Q: The target is TATA-box-binding protein from the DPANN group.

Target sequence: MAETTPSTKSKSEYKIQNIVATTSLGKPVPLVKLARTQPNTEYNPKTFPGLVLRIKEPKSAVLVFSSGNLVCTGTKSVAQVKKVIEEVIKQLRKINVNVTITPKITVQNIVASGTIDLKLNLNFLALEMENTE

Starting minibinder: EILIQITRDKDGEAYAYIYLDGLYHKFGDAAAFYRFLKYLREKYKDDEEAVSLVDAFLDLAELLQ

Here is the predicted structure of the unmutated complex.
């Protein structure tokens, strides 16, 4: 490796815009009961089989399916995803649905952005895209 | 501004898209995406902000591995 000295005080100018993650609670969820008892929900099974549960802190939306599968959206870190899932489990306890496992979180999608003054070599990018057309 | 989206396909393999010049650019596989990032890192190696951004994107891609 060349003796180039990379900066030890790198300043990253990037922002995670959204993380989508999924998990399974390992048991069914009674969506009608959840919708009836929790005010922050939207459930219209004729148009979409999942219940939308909105959480204010961290700000997020969770798709809750009767199978116990969850889709967590709107978060900006894995730590936030964990907090949101814990809040969902807490709300399920209020309706006597006790989740006894620690759900495993799978990150499905990350959107991130950065601002940089660069002139990209589109010839190089086009070469890589030939493998995808 | 550069936007990057890293997502899984049906087989669980990670793909990446980059939003540039008003269009998304899809890489054929993860290897192509990593080659692009390494190319940017070398081309802009004297630009600390560019290197820092590329390294951050490399770290994010590892979250899906």
């Amino acid at each position: 490796m060349a003796e180039t000295t990379p900066s030890t005080k790198s300043k990253s100018e990037y922002k995670i815009q959204n993380i989508v993650a999924t998990t399974s609670l390992g048991k069914p969820v009674p969506l009608v009961k959840l919708a009836r008892t929790q005010p922050n929900t939207e459930y219209n099974p004729k148009t979409f089989p999942g219940l939308v549960l909105r959480i204010k802190e961290p700000k997020s939306a969770v798709l809750v399916f009767s199978s116990g599968n969850l889709v967590c959206t709107g978060t900006k870190s894995v730590a936030q995803v964990k907090k949101v899932i814990e809040e969902v489990i807490k709300q399920l306890r209020k309706i006597n649905v006790n989740v006894t496992i620690t759900p495993k979180i799978t990150v499905q999608n990350i959107v991130a952005s950065g601002t940089i003054d660069l002139k990209l070599n589109l010839n190089f990018l086009a070469l890589e895209m030939e493998n995808t057309e | 501004e550069i936007l990057i989206q890293i997502t899984r396909d049906k087989d669980g393999e990670a793909y990446a898209y980059i939003y540039l010049d008003g269009l998304y650019h899809k890489f054929g596989d993860a290897a192509a995406f990593y080659r692009f990032l390494k190319y940017l890192r070398e081309k802009y190696k004297d630009d600390e902000e560019a290197v820092s951004l590329v390294d951050a994107f490399l770290d994010l891609a590892e979250l899906l591995q």

A: All structures and binding outcomes here are predictions, with no measurements behind them.

Q: What does the binder substitution Glu48Val do?

A: It is predicted to be tolerated, with no gain, so the starting sequence remains the working design. Position 48, in the binder's second helix, has no lasting target contact as either glutamate or valine, although the pose shifts.

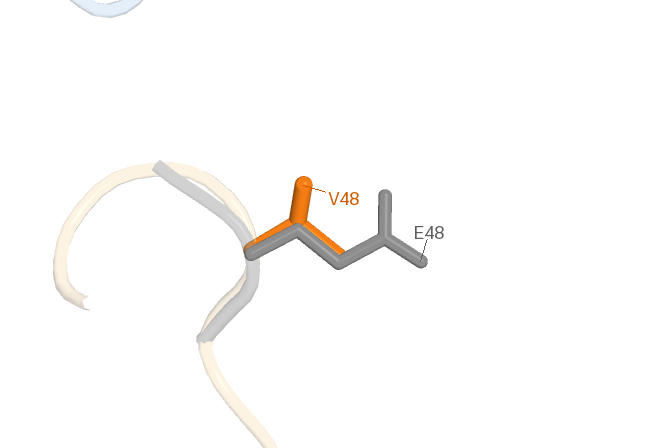
Glu48Val, with the old binder laid onto the new pose, the old side chain gray and the new orange; target residues, otherwise blue, are too distant to be drawn. Each close-up shows one of several predicted models, with close polar atoms joined by dashes; the discussion ignores those that don't recur across predictions.

Q: What about Arg8Lys/Phe27Ser?

A: Predicted affinity decreases, and the pair is dropped. Arg8, on the binder's first strand, hydrogen-bonds to the backbone of target Val107 and both pairs with and rests against Gln108. Binder Phe27, on the third strand, has no consistent target contact. The variant cannot be placed reliably, and neither substitution can be blamed alone.

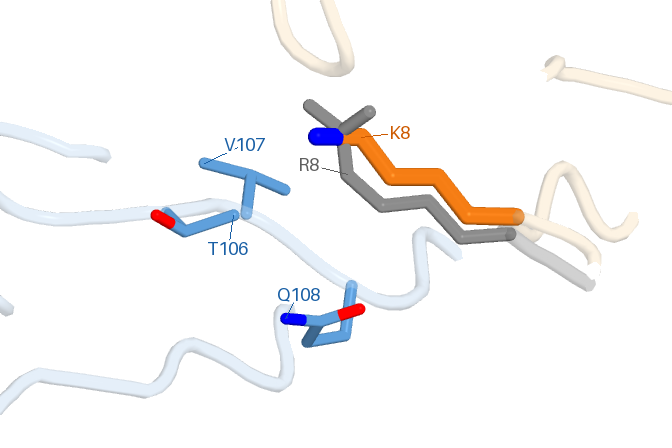
Arg8Lys with target Thr106, Val107 and Gln108.

Q: And Phe27Tyr on its own?

A: It is predicted to weaken binding and is not kept. Adding just a hydroxyl leaves the pose uncertain. Phe27 has no regular target contact to lose, so the contacts do not explain this.

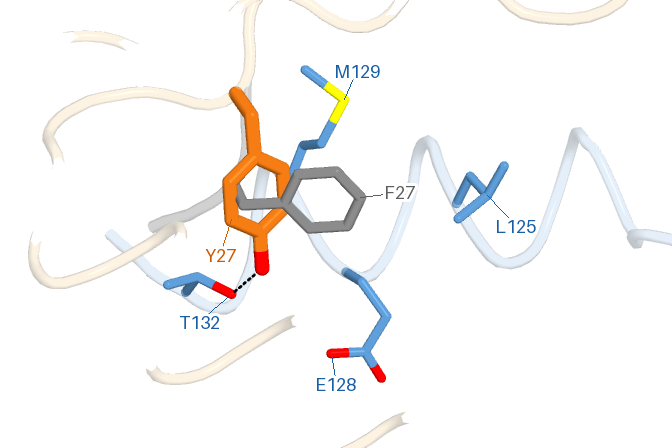
Phe27Tyr with target Leu125, Glu128, Met129 and Thr132.

Q: How does Ile2Leu fare?

A: Predicted affinity is about the same, so Ile2 stays. Leucine preserves the first strand's backbone hydrogen bond to target Gly114 but loses the packing against Ile116, which suggests that this side-chain contact is dispensable.

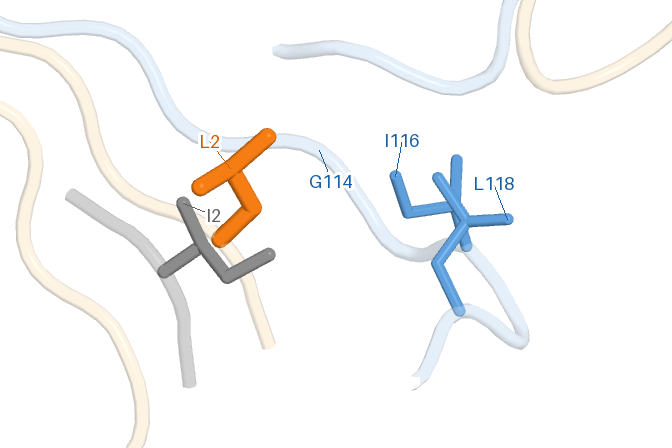
Ile2Leu with target Gly114, Ile116 and Leu118.

Q: What comes of Phe36Tyr/Leu60Ile?

A: This step is predicted to be harmless, but is not adopted. In the binder's first helix, Phe36 only grazes target Leu125, whereas Tyr36 lies against Glu128 and Met129 in a shifted pose. In the second helix, either isomer at position 60 covers the hydrophobic patch of target Tyr14, Ile16 and Ile110.

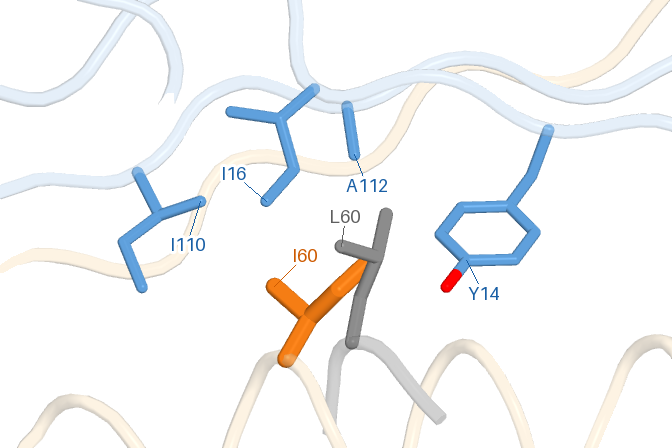
Leu60Ile with target Tyr14, Ile16, Ile110 and Ala112.

Q: What happens with Lys26Ile/Leu63Phe/Leu64Lys?

A: The variant is predicted to bind worse and is set aside. In the working design, third-strand Lys26 just brushes target Thr132. Second-helix Leu63 and Leu64 both meet target Ile110, with Leu64 also reaching Val107 and Gln108. A bulky ring and a charge may suit this largely nonpolar surface poorly, but the new pose is uncertain and the three effects cannot be separated.

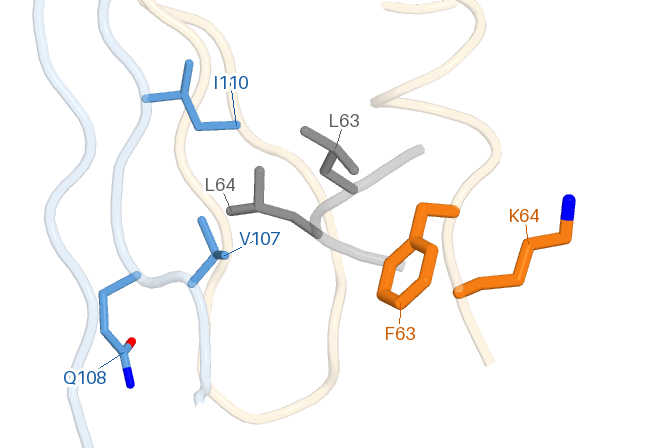
Leu63Phe/Leu64Lys, laid onto the earlier design's pose, with target Val107, Gln108 and Ile110.

Q: And Leu20Asn/Phe27Met?

A: Predicted binding hardly changes, and the working design stands. On the binder's second strand, Leu20 skims target Leu122, while Asn20 hydrogen-bonds to Asn123. Binder position 27 still has no settled contact. Elsewhere, binder Lys43 gains packing against target Leu125 and binder Ile4 loses its packing against target Ala112, so gains and losses may cancel.

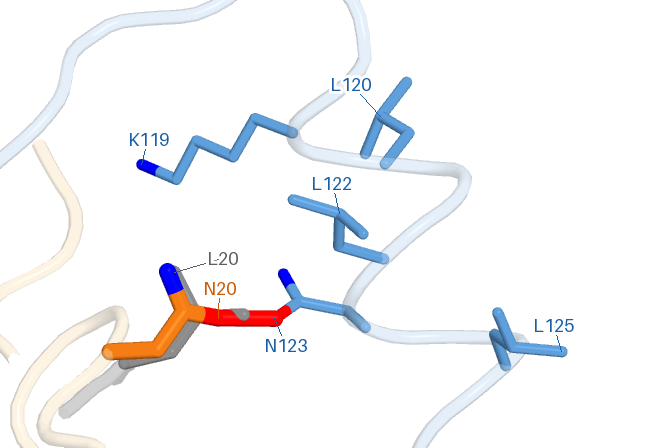
Leu20Asn with target Lys119, Leu120, Leu122, Asn123 and Leu125.

Q: What does Leu20Thr do?

A: It is predicted to be tolerated, without earning a place in the working design. The pose shifts, and threonine sits against target Leu122, which leucine scarcely reaches. The position seems to accept small polar residues too.

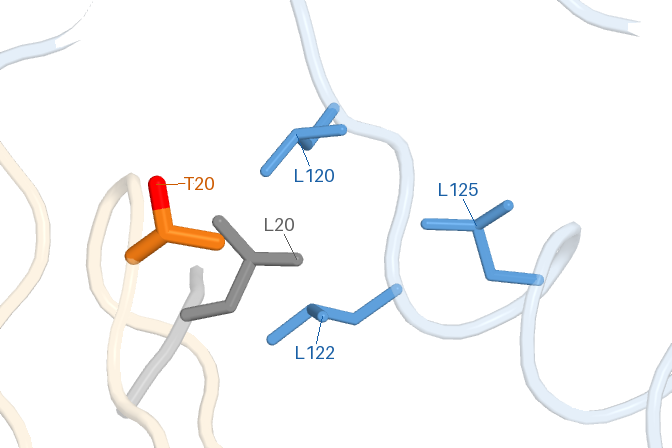
Leu20Thr with target Leu120, Leu122 and Leu125.

Q: How about Gln5Ile/Ile6Phe?

A: The pair is predicted to be damaging and is discarded. In the binder's first strand, Gln5 rests on target Val111, and Ile6 pairs with the backbone of target Ile110. A larger ring might crowd that pairing, but the variant has no dependable pose, and either substitution could be responsible.

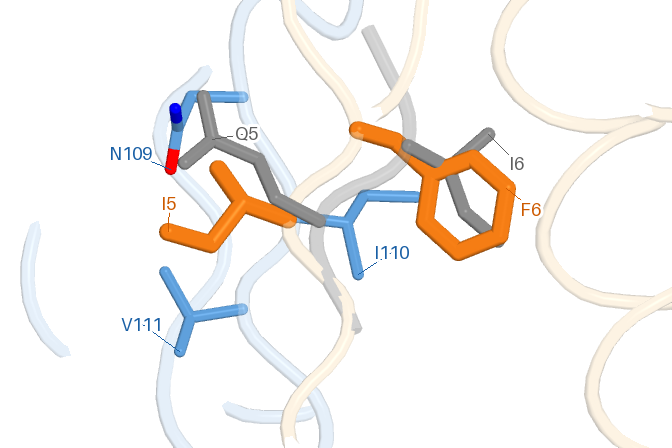
Gln5Ile/Ile6Phe with target Asn109, Ile110 and Val111.

Q: What is the effect of Leu3Val?

A: Predicted affinity increases, and Val3 enters the working design. Both side chains lie against target Ser113, so the contacts offer no explanation. Valine's beta-branched shape favors strands and may steady the binder's first strand.

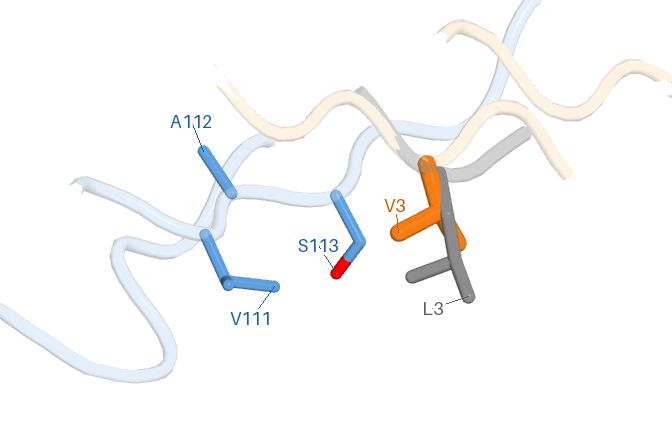
Leu3Val with target Val111, Ala112 and Ser113.

Q: And Ile2Met/Val54Leu/Ala56Gly?

A: This variant is predicted to bind far better, and all three substitutions carry forward. Met2 retains the backbone bond to target Gly114 but lacks isoleucine's packing against Ile116. In the binder's second helix, position 54 has no persistent target contact before or after, and Gly56 only grazes target Tyr14, where alanine rests against it.

The gains appear elsewhere: binder Phe57 now meets target Ala112 and Ser113, and binder Glu1 recovers a hydrogen bond to Ser113 seen in the starting design. The helix may settle differently against the target's strand, though no single substitution can take the credit.

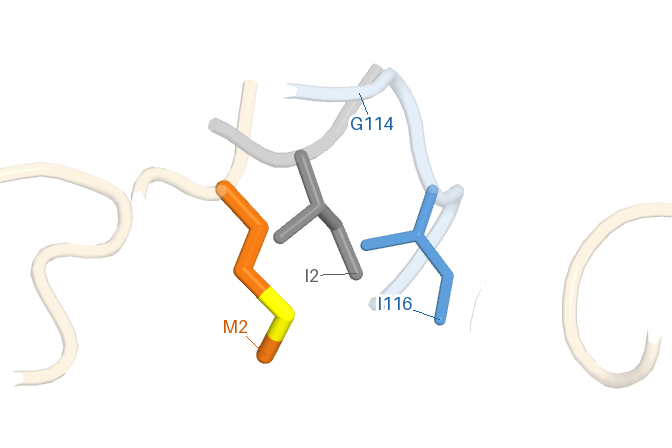
Ile2Met with target Gly114 and Ile116.

Q: What follows from Val3Ile/Arg8Met?

A: Predicted affinity decreases sharply, so neither is kept. Val3 lies only lightly along target Val111, Ala112 and Ser113, while Arg8 hydrogen-bonds to target Val107 and Gln108. Methionine lacks arginine's side-chain hydrogen-bond donors, which is a plausible cost, but the pose is unreliable and Ile3 may contribute.

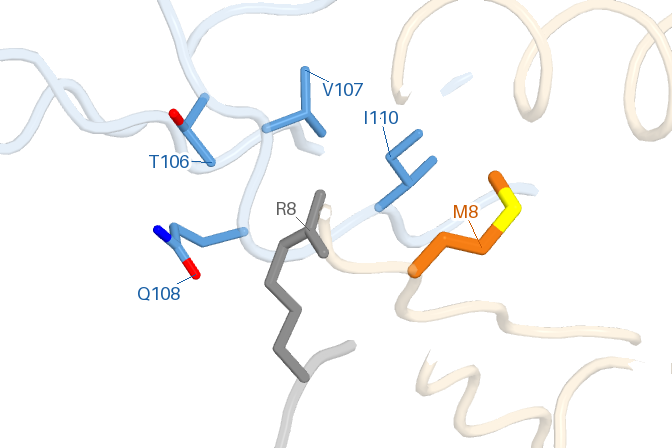
Arg8Met, laid onto the earlier design's pose, with target Thr106, Val107, Gln108 and Ile110.

Q: How does Ile4Val/Thr7Asn turn out?

A: It is predicted to be very harmful, and the working design is unchanged. Val4 keeps the backbone bond to target Ala112 but loses isoleucine's packing there. Asn7 still hydrogen-bonds to target Asn109, yet gives up threonine's packing against it and the bond to the Gln108 backbone. Binder Ile6 gains a backbone hydrogen bond to target Asn109, while binder Leu64 loses its packing against target Gln108. Strand pairing apparently needs a close side-chain fit as well, though the two substitutions' shares are unknown.

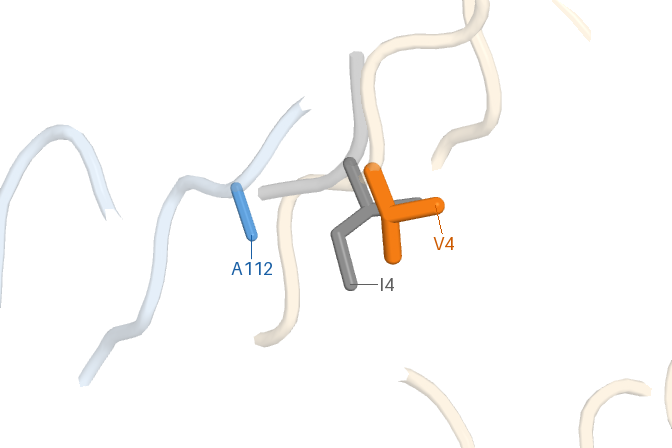
Ile4Val with target Ala112.

Q: What about Ala30Leu/Asp47Asn?

A: This step is predicted to strengthen binding, and both join the working design. Position 30, in the binder's first helix, has no stable target contact either way. In a binder loop, Asp47 has none either, while Asn47 lightly touches target Asp117 and Leu118. Binder Lys43 also gains packing against target Leu125 and a salt bridge with Glu128. Removing a negative charge near Asp117 may ease repulsion, but Leu30 could matter too.

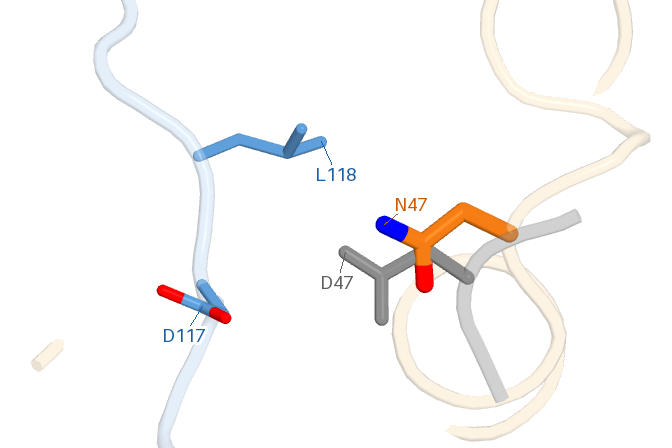
Asp47Asn with target Asp117 and Leu118.

Q: And Asn47Tyr?

A: It is predicted to be neutral, so Asn47 stays. Tyrosine rests more fully against target Leu118, without apparent benefit. Both residues are uncharged, which fits the idea that charge matters more than size in this loop.

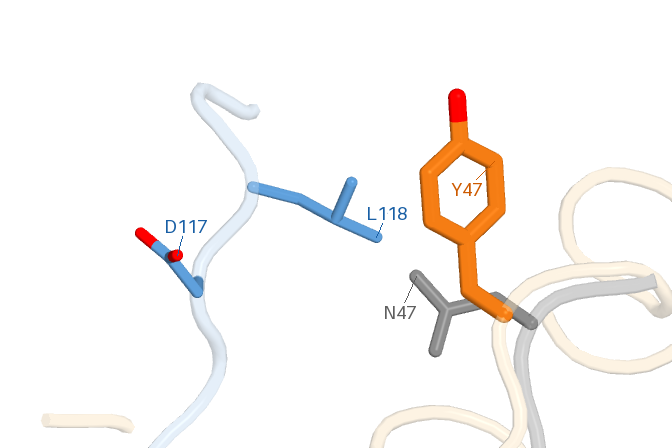
Asn47Tyr with target Asp117 and Leu118.

Q: What does Ile6Val/Arg8Asn/Phe57Thr do?

A: It is predicted to weaken binding greatly and is rejected. In the working design, Ile6 pairs with target Ile110, Arg8 holds target Val107 and Gln108, and Phe57 lies against target Tyr14, Ala112 and Ser113. Shrinking all three may loosen strand and helix together, but there is no trustworthy pose to confirm it.

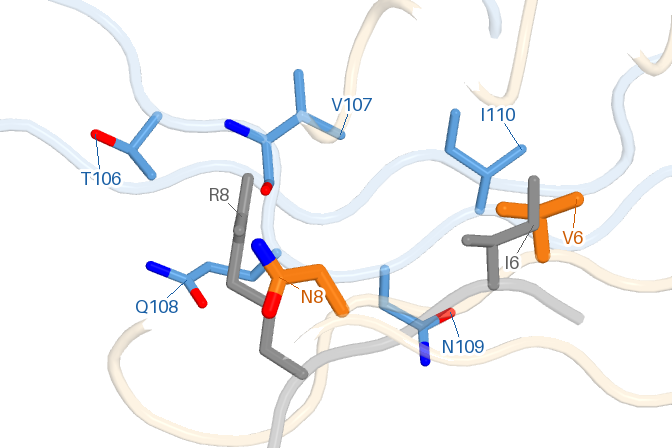
Ile6Val/Arg8Asn, laid onto the earlier design's pose, with target Thr106 through Ile110.

Q: Which design is best overall?

A: The one carrying Ile2Met/Leu3Val/Ala30Leu/Asp47Asn/Val54Leu/Ala56Gly. It is predicted to bind far better than the start, with a confidently modelled interface.

Final sequence: EMVIQITRDKDGEAYAYIYLDGLYHKFGDLAAFYRFLKYLREKYKDNEEAVSLLDGFLDLAELLQ

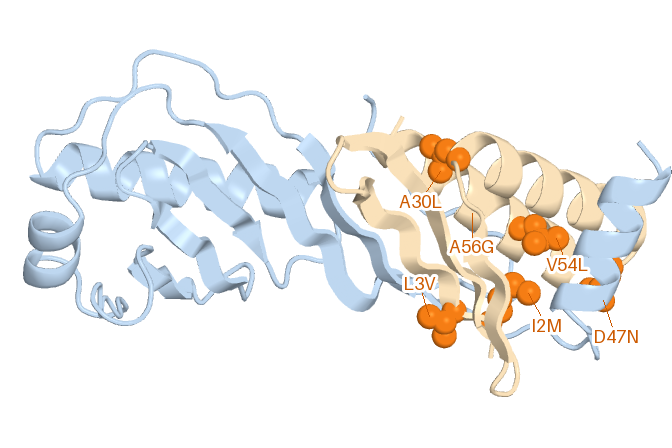
The whole final complex, target pale blue and binder pale orange, with side chains that differ from the start as orange spheres.

Q: What does this target want from a binder?

A: The predictions favor a strand that extends the target's sheet, with binder positions 2, 4, 6 and 8 pairing through their backbones with target Gly114, Ala112, Ile110 and Gln108. Along it, they favor valine at 3, isoleucine at 4 and 6, glutamine at 5, and the hydrogen bonding of Thr7 and Arg8. Position 2 accepts several nonpolar side chains.

They also favor hydrophobic cover on two surfaces. Binder Leu53, Phe57, Leu60, Leu63 and Leu64 cover the patch around target Tyr14, Ile16 and Ile110. Binder Ile18, Phe36, Tyr39 and Leu40 meet the target helix running through Leu122, Leu125 and Met129. Binder Lys43 and Arg35 add salt bridges to target Glu128 and Glu133, and an uncharged residue at binder position 47 seems preferable near target Asp117.

The predictions disfavor tyrosine at binder position 27. They also caution against replacing Arg8 or Thr7, shrinking Ile4 or Phe57, enlarging Ile6 or Leu63, and putting a charge at position 64, although each of those warnings rests on substitutions made in combination.